The target is adenylyl-sulfate kinase from Petrosaviidae.

Target sequence: MSNIGKSTNILWHNCLIGQSDRQKLLGQKGCVVWITGLSGSGKSTLACALSRELHCRGHLTYVLDGDNLRHGLNRDLSFKAEDRAENIRRVGEVAKLFADAGVICIASLISPYRRDRDACRALLPHSNFIELVILKAYTSLHVQERLKVSLELMIHTNHQLMVR

Starting minibinder: QTLEEIVEELMEKEMEKLKKEIPGVSEEEAKEFFEGFAEVMLEEAESGLLSKSEMKEIMKAIRKDALKQMAQ

Backbone model:
């Protein structure tokens, strides 16, 4: 049952060029890697390392950094609870659009609330949402292990990422 | 003492510190912040990836991030 009372007569419009066409053009499958982590946990290091590795393999990626977005898209948002939730929602919608364009979107945030992360996961109809939570920053080995896991999950989910 | 009880005790201790640092903090918001990471911490501890000492350090890091987020 949809929420009919919230918006009336607004239908989803479909164009002739869709996600499969864009992915064929790019030679890759779009997805979202959602990295949740504490300050100093190595989440930015992981995001950059993953982006660099995928780029070297010939893939188009884009890193969404939660702090960077507060300088532009989310500059109107405070740190109040409602605005923190809206921040995550907007990042999820942007990540969804990148994935729909066929881009590998890597979002790096302090997104502590599971309900907000799950709402973002639900935006993607093909389960192309890979979630990582980084808790500790004690060794580079831990970050490298998470990088390896991220790459292996992407390989199993999206064969095109590994052809190069 | 179960790993779940250890995590709960560590979380409770750090939440009390947060309440002292931000006297007007929403208790519900603070709890949800800590619980957002505590589930993963419990999973890693159950898999043998975290010692009790590491769990204490992580819980302190969670409090520091909560302070940064909620004091602004």
């Amino acid at each position: 049952m949809s929420n009919i009372g919230k918006s009336t007569n607004i239908l989803w419009h479909n164009c002739l060029i869709g996600q499969s066409d864009r992915q064929k053009l790019l030679g890759q499958k779009g997805c979202v890697v959602w990295i949740t982590g504490l300050s100093g946990s190595g989440k930015s290091t992981l995001a950059c390392a993953l982006s660099r590795e995928l780029h070297c393999r010939g893939h188009l990626t884009y890193v969404l950094d939660g702090d960077n977005l507060r300088h532009g898209l989310n500059r109107d948002l405070s740190f109040k609870a409602e605005d923190r939730a809206e921040n995550i929602r907007r990042v999820g919608e942007v990540a969804k659009l990148f994935a729909d364009a066929g881009v590998i979107c890597i979002a790096s945030l302090i997104s502590p609330y599971r309900r907000d992360r799950d709402a973002c996961r639900a935006l993607l109809p093909h389960s192309n949402f890979i979630e990582l939570v980084i808790l500790k920053a004690y060794t580079s080995l831990h970050v490298q292990e998470r990088l390896k896991v991220s790459l292996e999950l992407m390989i199993h989910t999206n064969h095109q990422l590994m052809v190069r | 003492q179960t790993l779940e009880e250890i995590v709960e005790e560590l979380m409770e201790k750090e939440m009390e510190k947060l309440k002292k640092e931000i006297p007007g903090v929403s208790e519900e918001e603070a709890k949800e912040f800590f619980e957002g990471f505590a589930e993963v911490m419990l999973e890693e501890a159950e898999s043998g990836l975290l010692s009790k000492s590491e769990m204490k350090e992580i819980m302190k890091a969670i409090r520091k991030d909560a302070l940064k987020q909620m004091a602004q």

Every structure and effect on binding here is a computed best guess, presumably reasonable but never measured.

The first trial is Asp65→Trp. The binder's Asp65 rests against target Leu38 and Ser39, hydrogen bonding to the serine's side chain and backbone. With this edit, the binder is predicted to bind less readily than the reference, meaning the best design so far, here the starting one. The variant cannot be placed reliably, perhaps because a bulky ring cannot stand in for a small hydrogen bond acceptor.

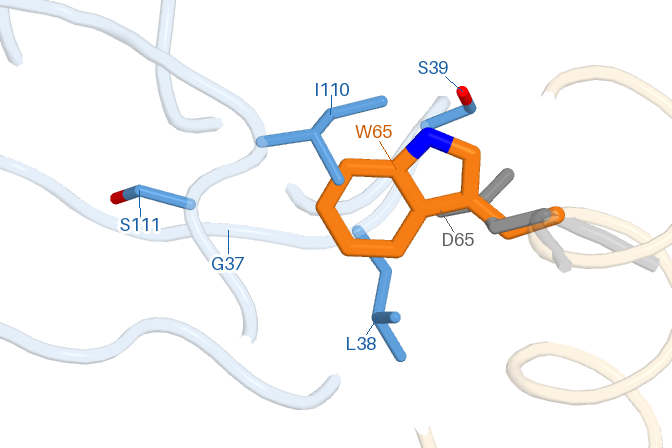
Asp65→Trp is overlaid on the earlier pose near Leu38 and Ser39, with the old side chain gray, the new one orange and target residues blue. Here and below, any dashes link polar atoms that lie close in one sampled model; only those that persist from model to model count as bonds in the text.

Glu32→Ile changes a residue that lies against target Tyr113 and forms a salt bridge with target Arg115. The binder bearing it is expected to engage less tightly than the reference. Isoleucine still meets the tyrosine but cannot pair with the arginine, a likely cause. Binder Glu29 also loses its bridge to target Arg84.

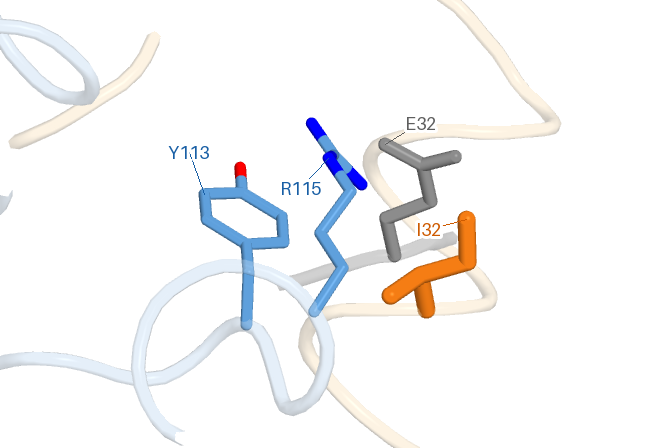
Glu32→Ile is shown with target Tyr113 and Arg115.

Glu29→Asp + Asp65→Arg alters the serine's partner along with Glu29, which touches target Ala81, Arg84 and Tyr113. Judged against the reference, the pair confers diminished predicted binding. No dependable pose emerges, so contacts cannot apportion the blame.

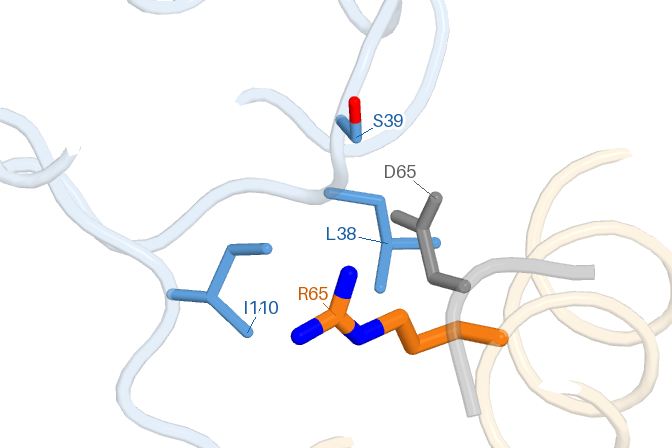
Asp65→Arg is shown with target Leu38, Ser39 and Ile110.

In Glu57→Leu + Met70→Gln, the glutamate has no lasting target contact, and the methionine only grazes target Arg84 and Tyr113. The variant's computed affinity comes out behind the reference's. Neither new residue holds the target. Binder Glu44 gains a salt bridge to target Arg146 while binder Glu29 loses its own, leaving no clear explanation.

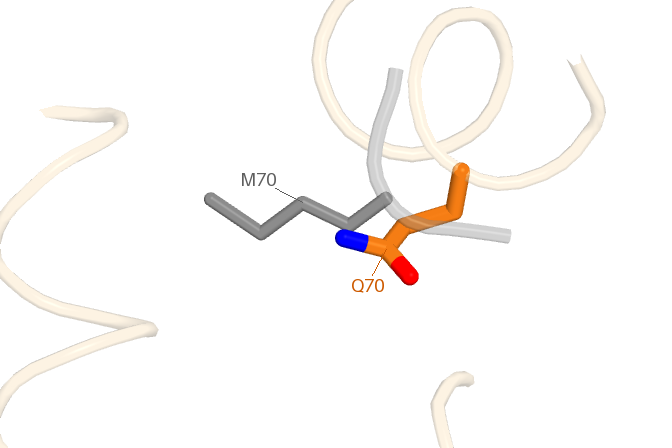
Met70→Gln is shown with the old binder overlaid on the new pose and no target residue close enough to draw.

Consider Phe37→Tyr + Ser51→Asp. Phe37, on the binder's second helix, nestles against target Thr36, Leu38, Pro112 and Leu135, while its loop residue Ser51 has no regular partner. Predicted affinity is raised, and this becomes the reference. The tyrosine keeps most of those neighbors, trading target Thr36 for Gly37 and Val133, and the aspartate stays clear. Better packing may be responsible, though neither edit is tested alone.

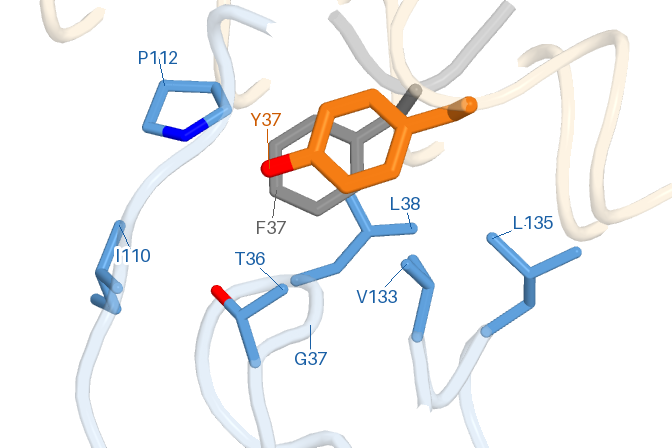
Phe37→Tyr is shown among target Gly37, Leu38, Pro112, Val133 and Leu135.

Tyr37→Phe + Asp65→Asn takes the hydroxyl off that ring and the charge off the partner of target Ser39. In this binder, the edits reduce modelled binding. The pose shifts, binder Phe33 leaves target Pro112 and Tyr113, and the ring at 37 loses target Val133. Asparagine hydrogen bonds only to the serine's backbone, so either edit could contribute.

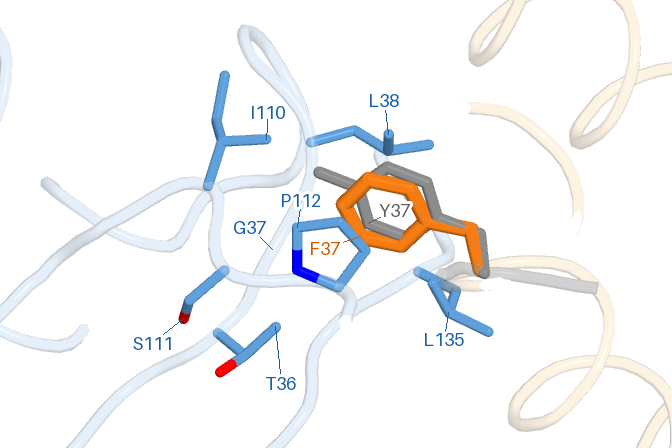
Tyr37→Phe is shown near target Leu38, Ile110, Pro112 and Leu135, with the old binder overlaid on the new pose.

Next is Phe33→His + Glu54→Lys. Phe33 lies against target Pro112 and Tyr113, whereas Glu54 has no persistent contact in this reference. So edited, the binder is predicted to bind far less readily. Its placement is uncertain, but a polar ring may suit that nonpolar patch poorly, and the charge reversal may also cost something.

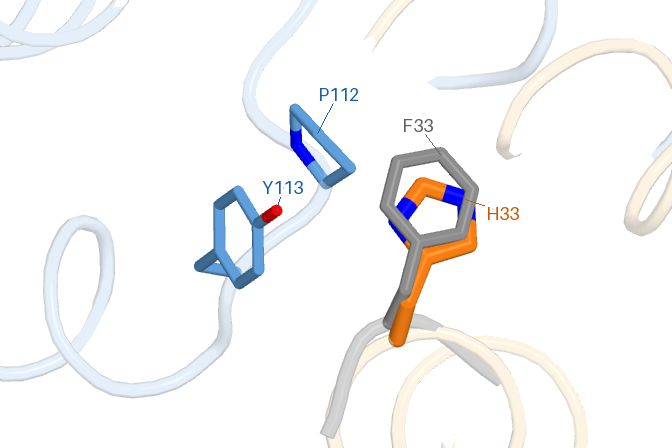
Phe33→His is overlaid on the earlier pose beside target Pro112 and Tyr113.

Glu29→Asp + Phe33→His pairs the same ring swap with shortening Glu29, which now only brushes target Tyr113. The binder bearing both is expected to engage far less tightly than the reference. Histidine keeps target Pro112 but loses Tyr113, and hydrogen bonds to target Arg117 and Ser39 disappear. Since both large drops share the histidine, it is the likelier culprit.

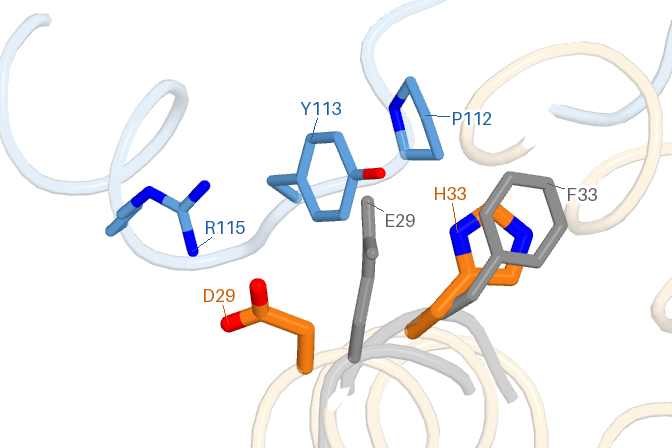
Glu29→Asp + Phe33→His is shown with target Pro112, Tyr113 and Arg115.

Glu57→Phe + Ile62→Lys edits the third helix, where Glu57 is unengaged and Ile62 leans on target Leu38. Judged against the reference, the pair confers weaker computed binding. The phenylalanine finds no partner, and the lysine still meets the leucine. Placing a charge on that greasy side chain may outweigh new hydrogen bonds from binder Tyr37 to target Thr36 and Gly37.

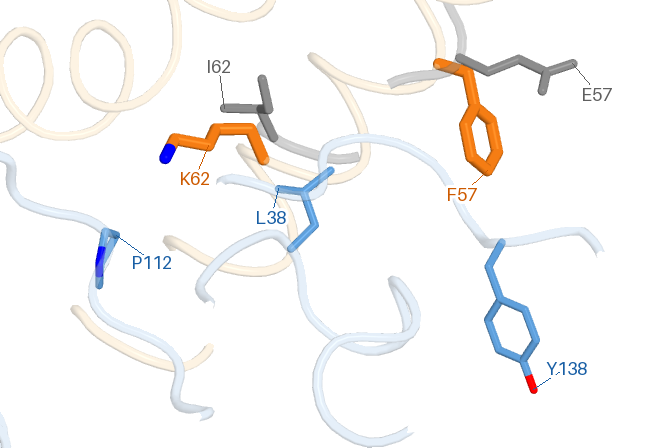
Glu57→Phe + Ile62→Lys is shown with target Leu38, Pro112 and Tyr138.

In Lys20→Glu + Gln69→Met, the lysine on the first helix has no regular target contact, and the glutamine touches target Arg84. The variant's predicted affinity comes out ahead, making it the reference. Methionine keeps the arginine and also reaches target Ile110 and Pro112, plausibly a good home for a flexible nonpolar chain. Binder Glu20 stays off the interface, but its charge could contribute.

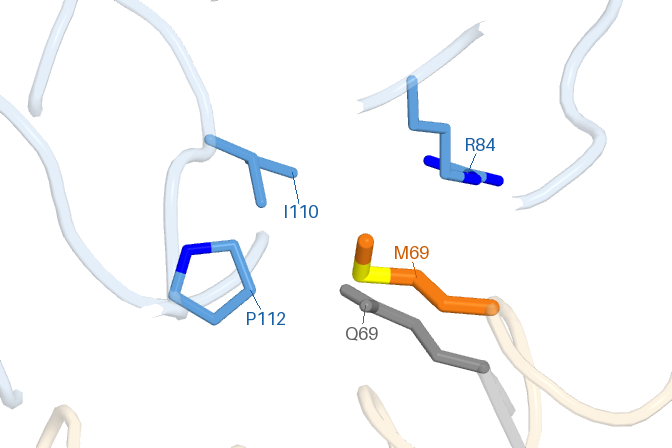
Gln69→Met is shown with target Arg84, Ile110 and Pro112.

Take Phe33→Ala + Lys68→Arg, which removes the ring lying on target Pro112 and Tyr113 and replaces a lysine that skims target Ser39 and Arg84. Relative to the reference, modelled affinity is lowered. The new arginine hydrogen bonds to the serine, but alanine scarcely reaches the tyrosine, and binder Met69 slips off target Ile110. The lost packing probably dominates.

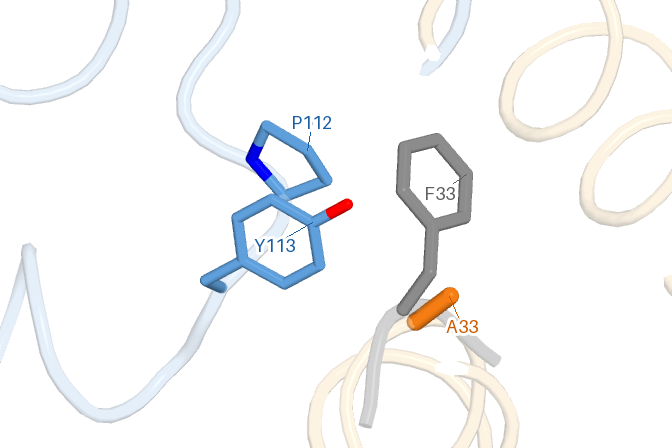
Phe33→Ala is shown with target Pro112 and Tyr113.

Gly36→Glu adds a side chain where the binder's backbone hydrogen bonds to target Arg117. In this binder, the edit reduces predicted binding. The glutamate forms salt bridges with target Arg114 and Arg117, but also sits near target Glu131. Repulsion between the acids, along with packing lost at target Ser39 and Ile110, may outweigh those bridges.

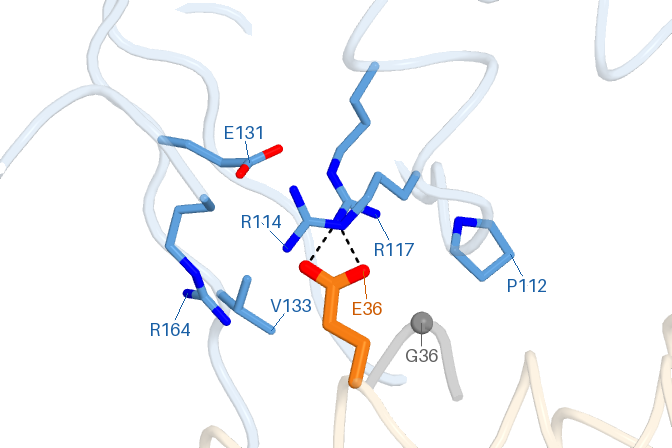
Gly36→Glu is shown near target Arg114, Arg117 and Glu131.

Phe33→Gly, on its own, strips away the side chain covering target Pro112 and Tyr113. The binder is now expected to bind far less readily. Glycine hardly meets either residue, and contacts with target Arg117 and Ile110 go too. The ring likely steadies the surrounding interface, and glycine may also loosen the helix.

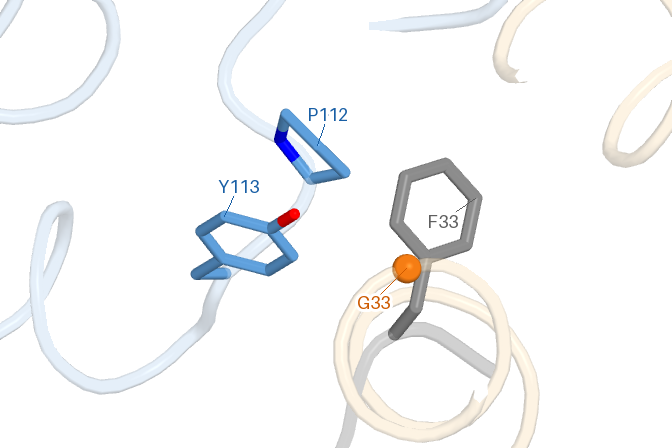
Phe33→Gly is shown with target Pro112 and Tyr113.

Asp65→Arg returns alone, replacing the acid that touches target Leu38 and hydrogen bonds to target Ser39. The binder bearing it is predicted to engage far less tightly than the reference, and it has no trustworthy pose. Arginine is long and donates hydrogen bonds, whereas this site seems to favor a compact acceptor.

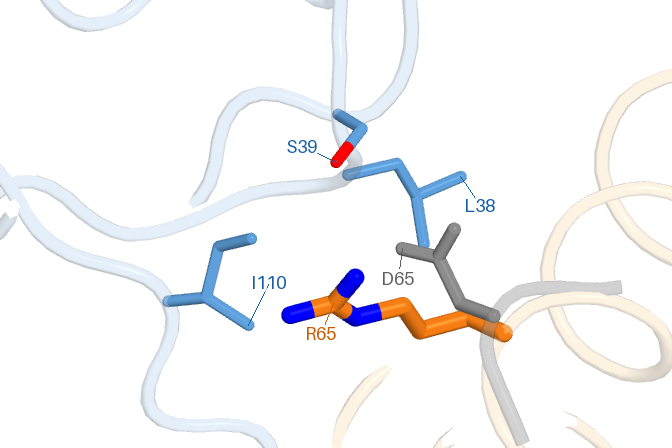
Asp65→Arg is shown beside target Leu38, Ser39 and Ile110.

Glu57→Leu + Ala61→Ile changes the unengaged glutamate and an alanine just within reach of target Leu38. Set against the reference, the variant's computed affinity falls behind. Isoleucine does settle against Leu38, but binder Tyr37 loses target Gly37 and binder Met69 loses target Ile110. The extra bulk may nudge its neighbors aside, though position 57 could share the blame.

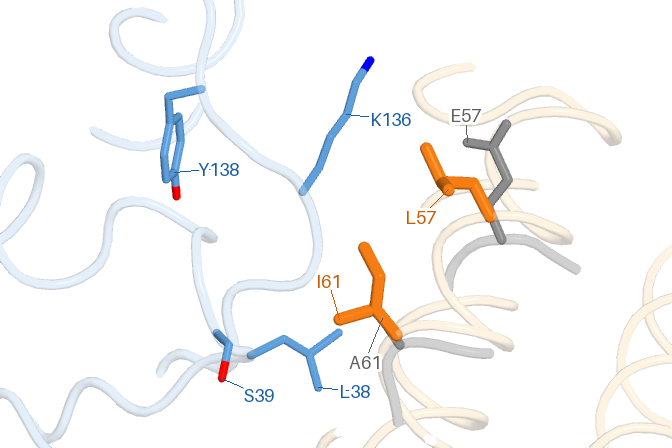
Glu57→Leu + Ala61→Ile is shown with target Leu38, Ser39, Lys136 and Tyr138.

Consider Val40→Leu + Glu54→Lys. The valine sits against target Val133 and Leu135, and the glutamate has no consistent partner in the reference. Predicted affinity is sharply lowered. The new leucine loses target Leu135, binder Tyr37 comes off target Val133, and the lysine meets target Tyr138. Crowding is plausible, but Glu54→Lys has now appeared in two large drops, so charge may matter too.

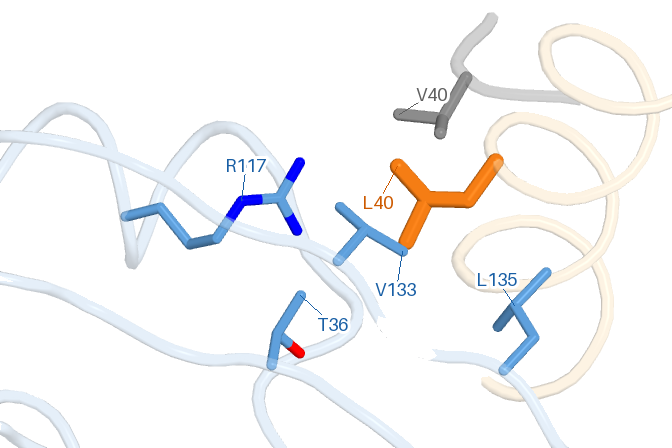
Val40→Leu is shown with target Thr36, Arg117, Val133 and Leu135.

Val40→Thr swaps a methyl for a hydroxyl on that same side chain beside target Val133 and Leu135. The edit boosts modelled binding and joins the reference. Threonine keeps both contacts, probably because it shares valine's small, branched shape. The contacts do not explain the gain itself.

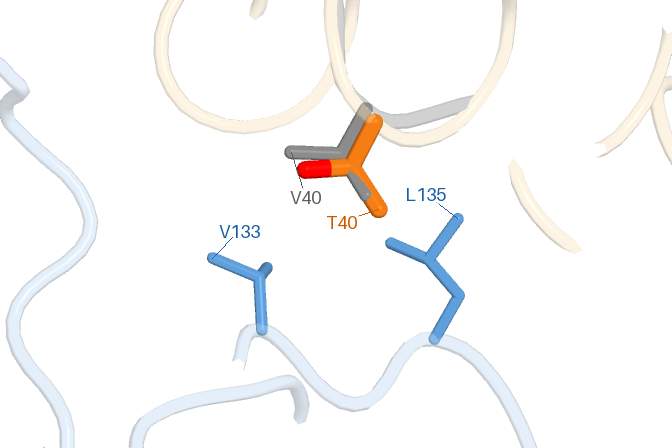
Val40→Thr is shown with target Val133 and Leu135.

Met70→Leu changes a residue in glancing contact with target Tyr113. The binder is predicted to bind about as before, so the reference stands. Leucine likewise stays at the fringe. A new backbone hydrogen bond from binder Met69 to target Arg84 may offset a lost salt bridge between binder Glu44 and target Arg146.

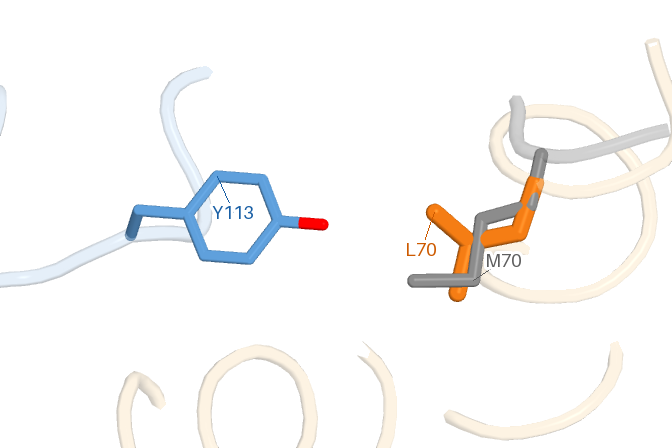
Met70→Leu is shown with target Tyr113.

The best design overall carries Lys20→Glu + Phe37→Tyr + Val40→Thr + Ser51→Asp + Gln69→Met. It is predicted to bind far better than the starting design, with a confidently modelled interface.

Final sequence: QTLEEIVEELMEKEMEKLKEEIPGVSEEEAKEFFEGYAETMLEEAESGLLDKSEMKEIMKAIRKDALKMMAQ

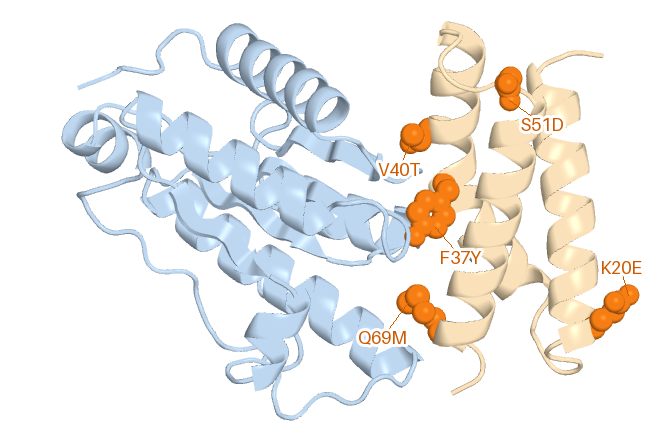
The final complex has the target in pale blue and the binder in pale orange, with side chains that differ from the start as orange spheres.

For this target, the predictions favor snug packing from the binder's second and third helices. The clearest preferences are for phenylalanine at 33, against target Pro112 and Tyr113, and aspartate at 65, hydrogen bonding to target Ser39. Position 40 does best with small, branched threonine beside target Val133 and Leu135. Tyrosine at 37 and methionine at 69 extend the packing, though each arrives alongside an added acid away from the interface and cannot take sole credit. Nonpolar isoleucine at 62 covers target Leu38, and binder glutamates at 32, 39, 44 and 54 pair with target Arg115, Arg114, Arg146 and Lys136, respectively.

The predictions disfavor a small or polar residue at 33, a bulky or positive one at 65, glutamate in place of glycine at 36, and losing the acid at 32. Paired edits also suggest caution with lysine at 54 or 62 and extra bulk at 40 or 61. Several variants gain contacts yet lose predicted affinity, so weigh each new contact against what it disturbs.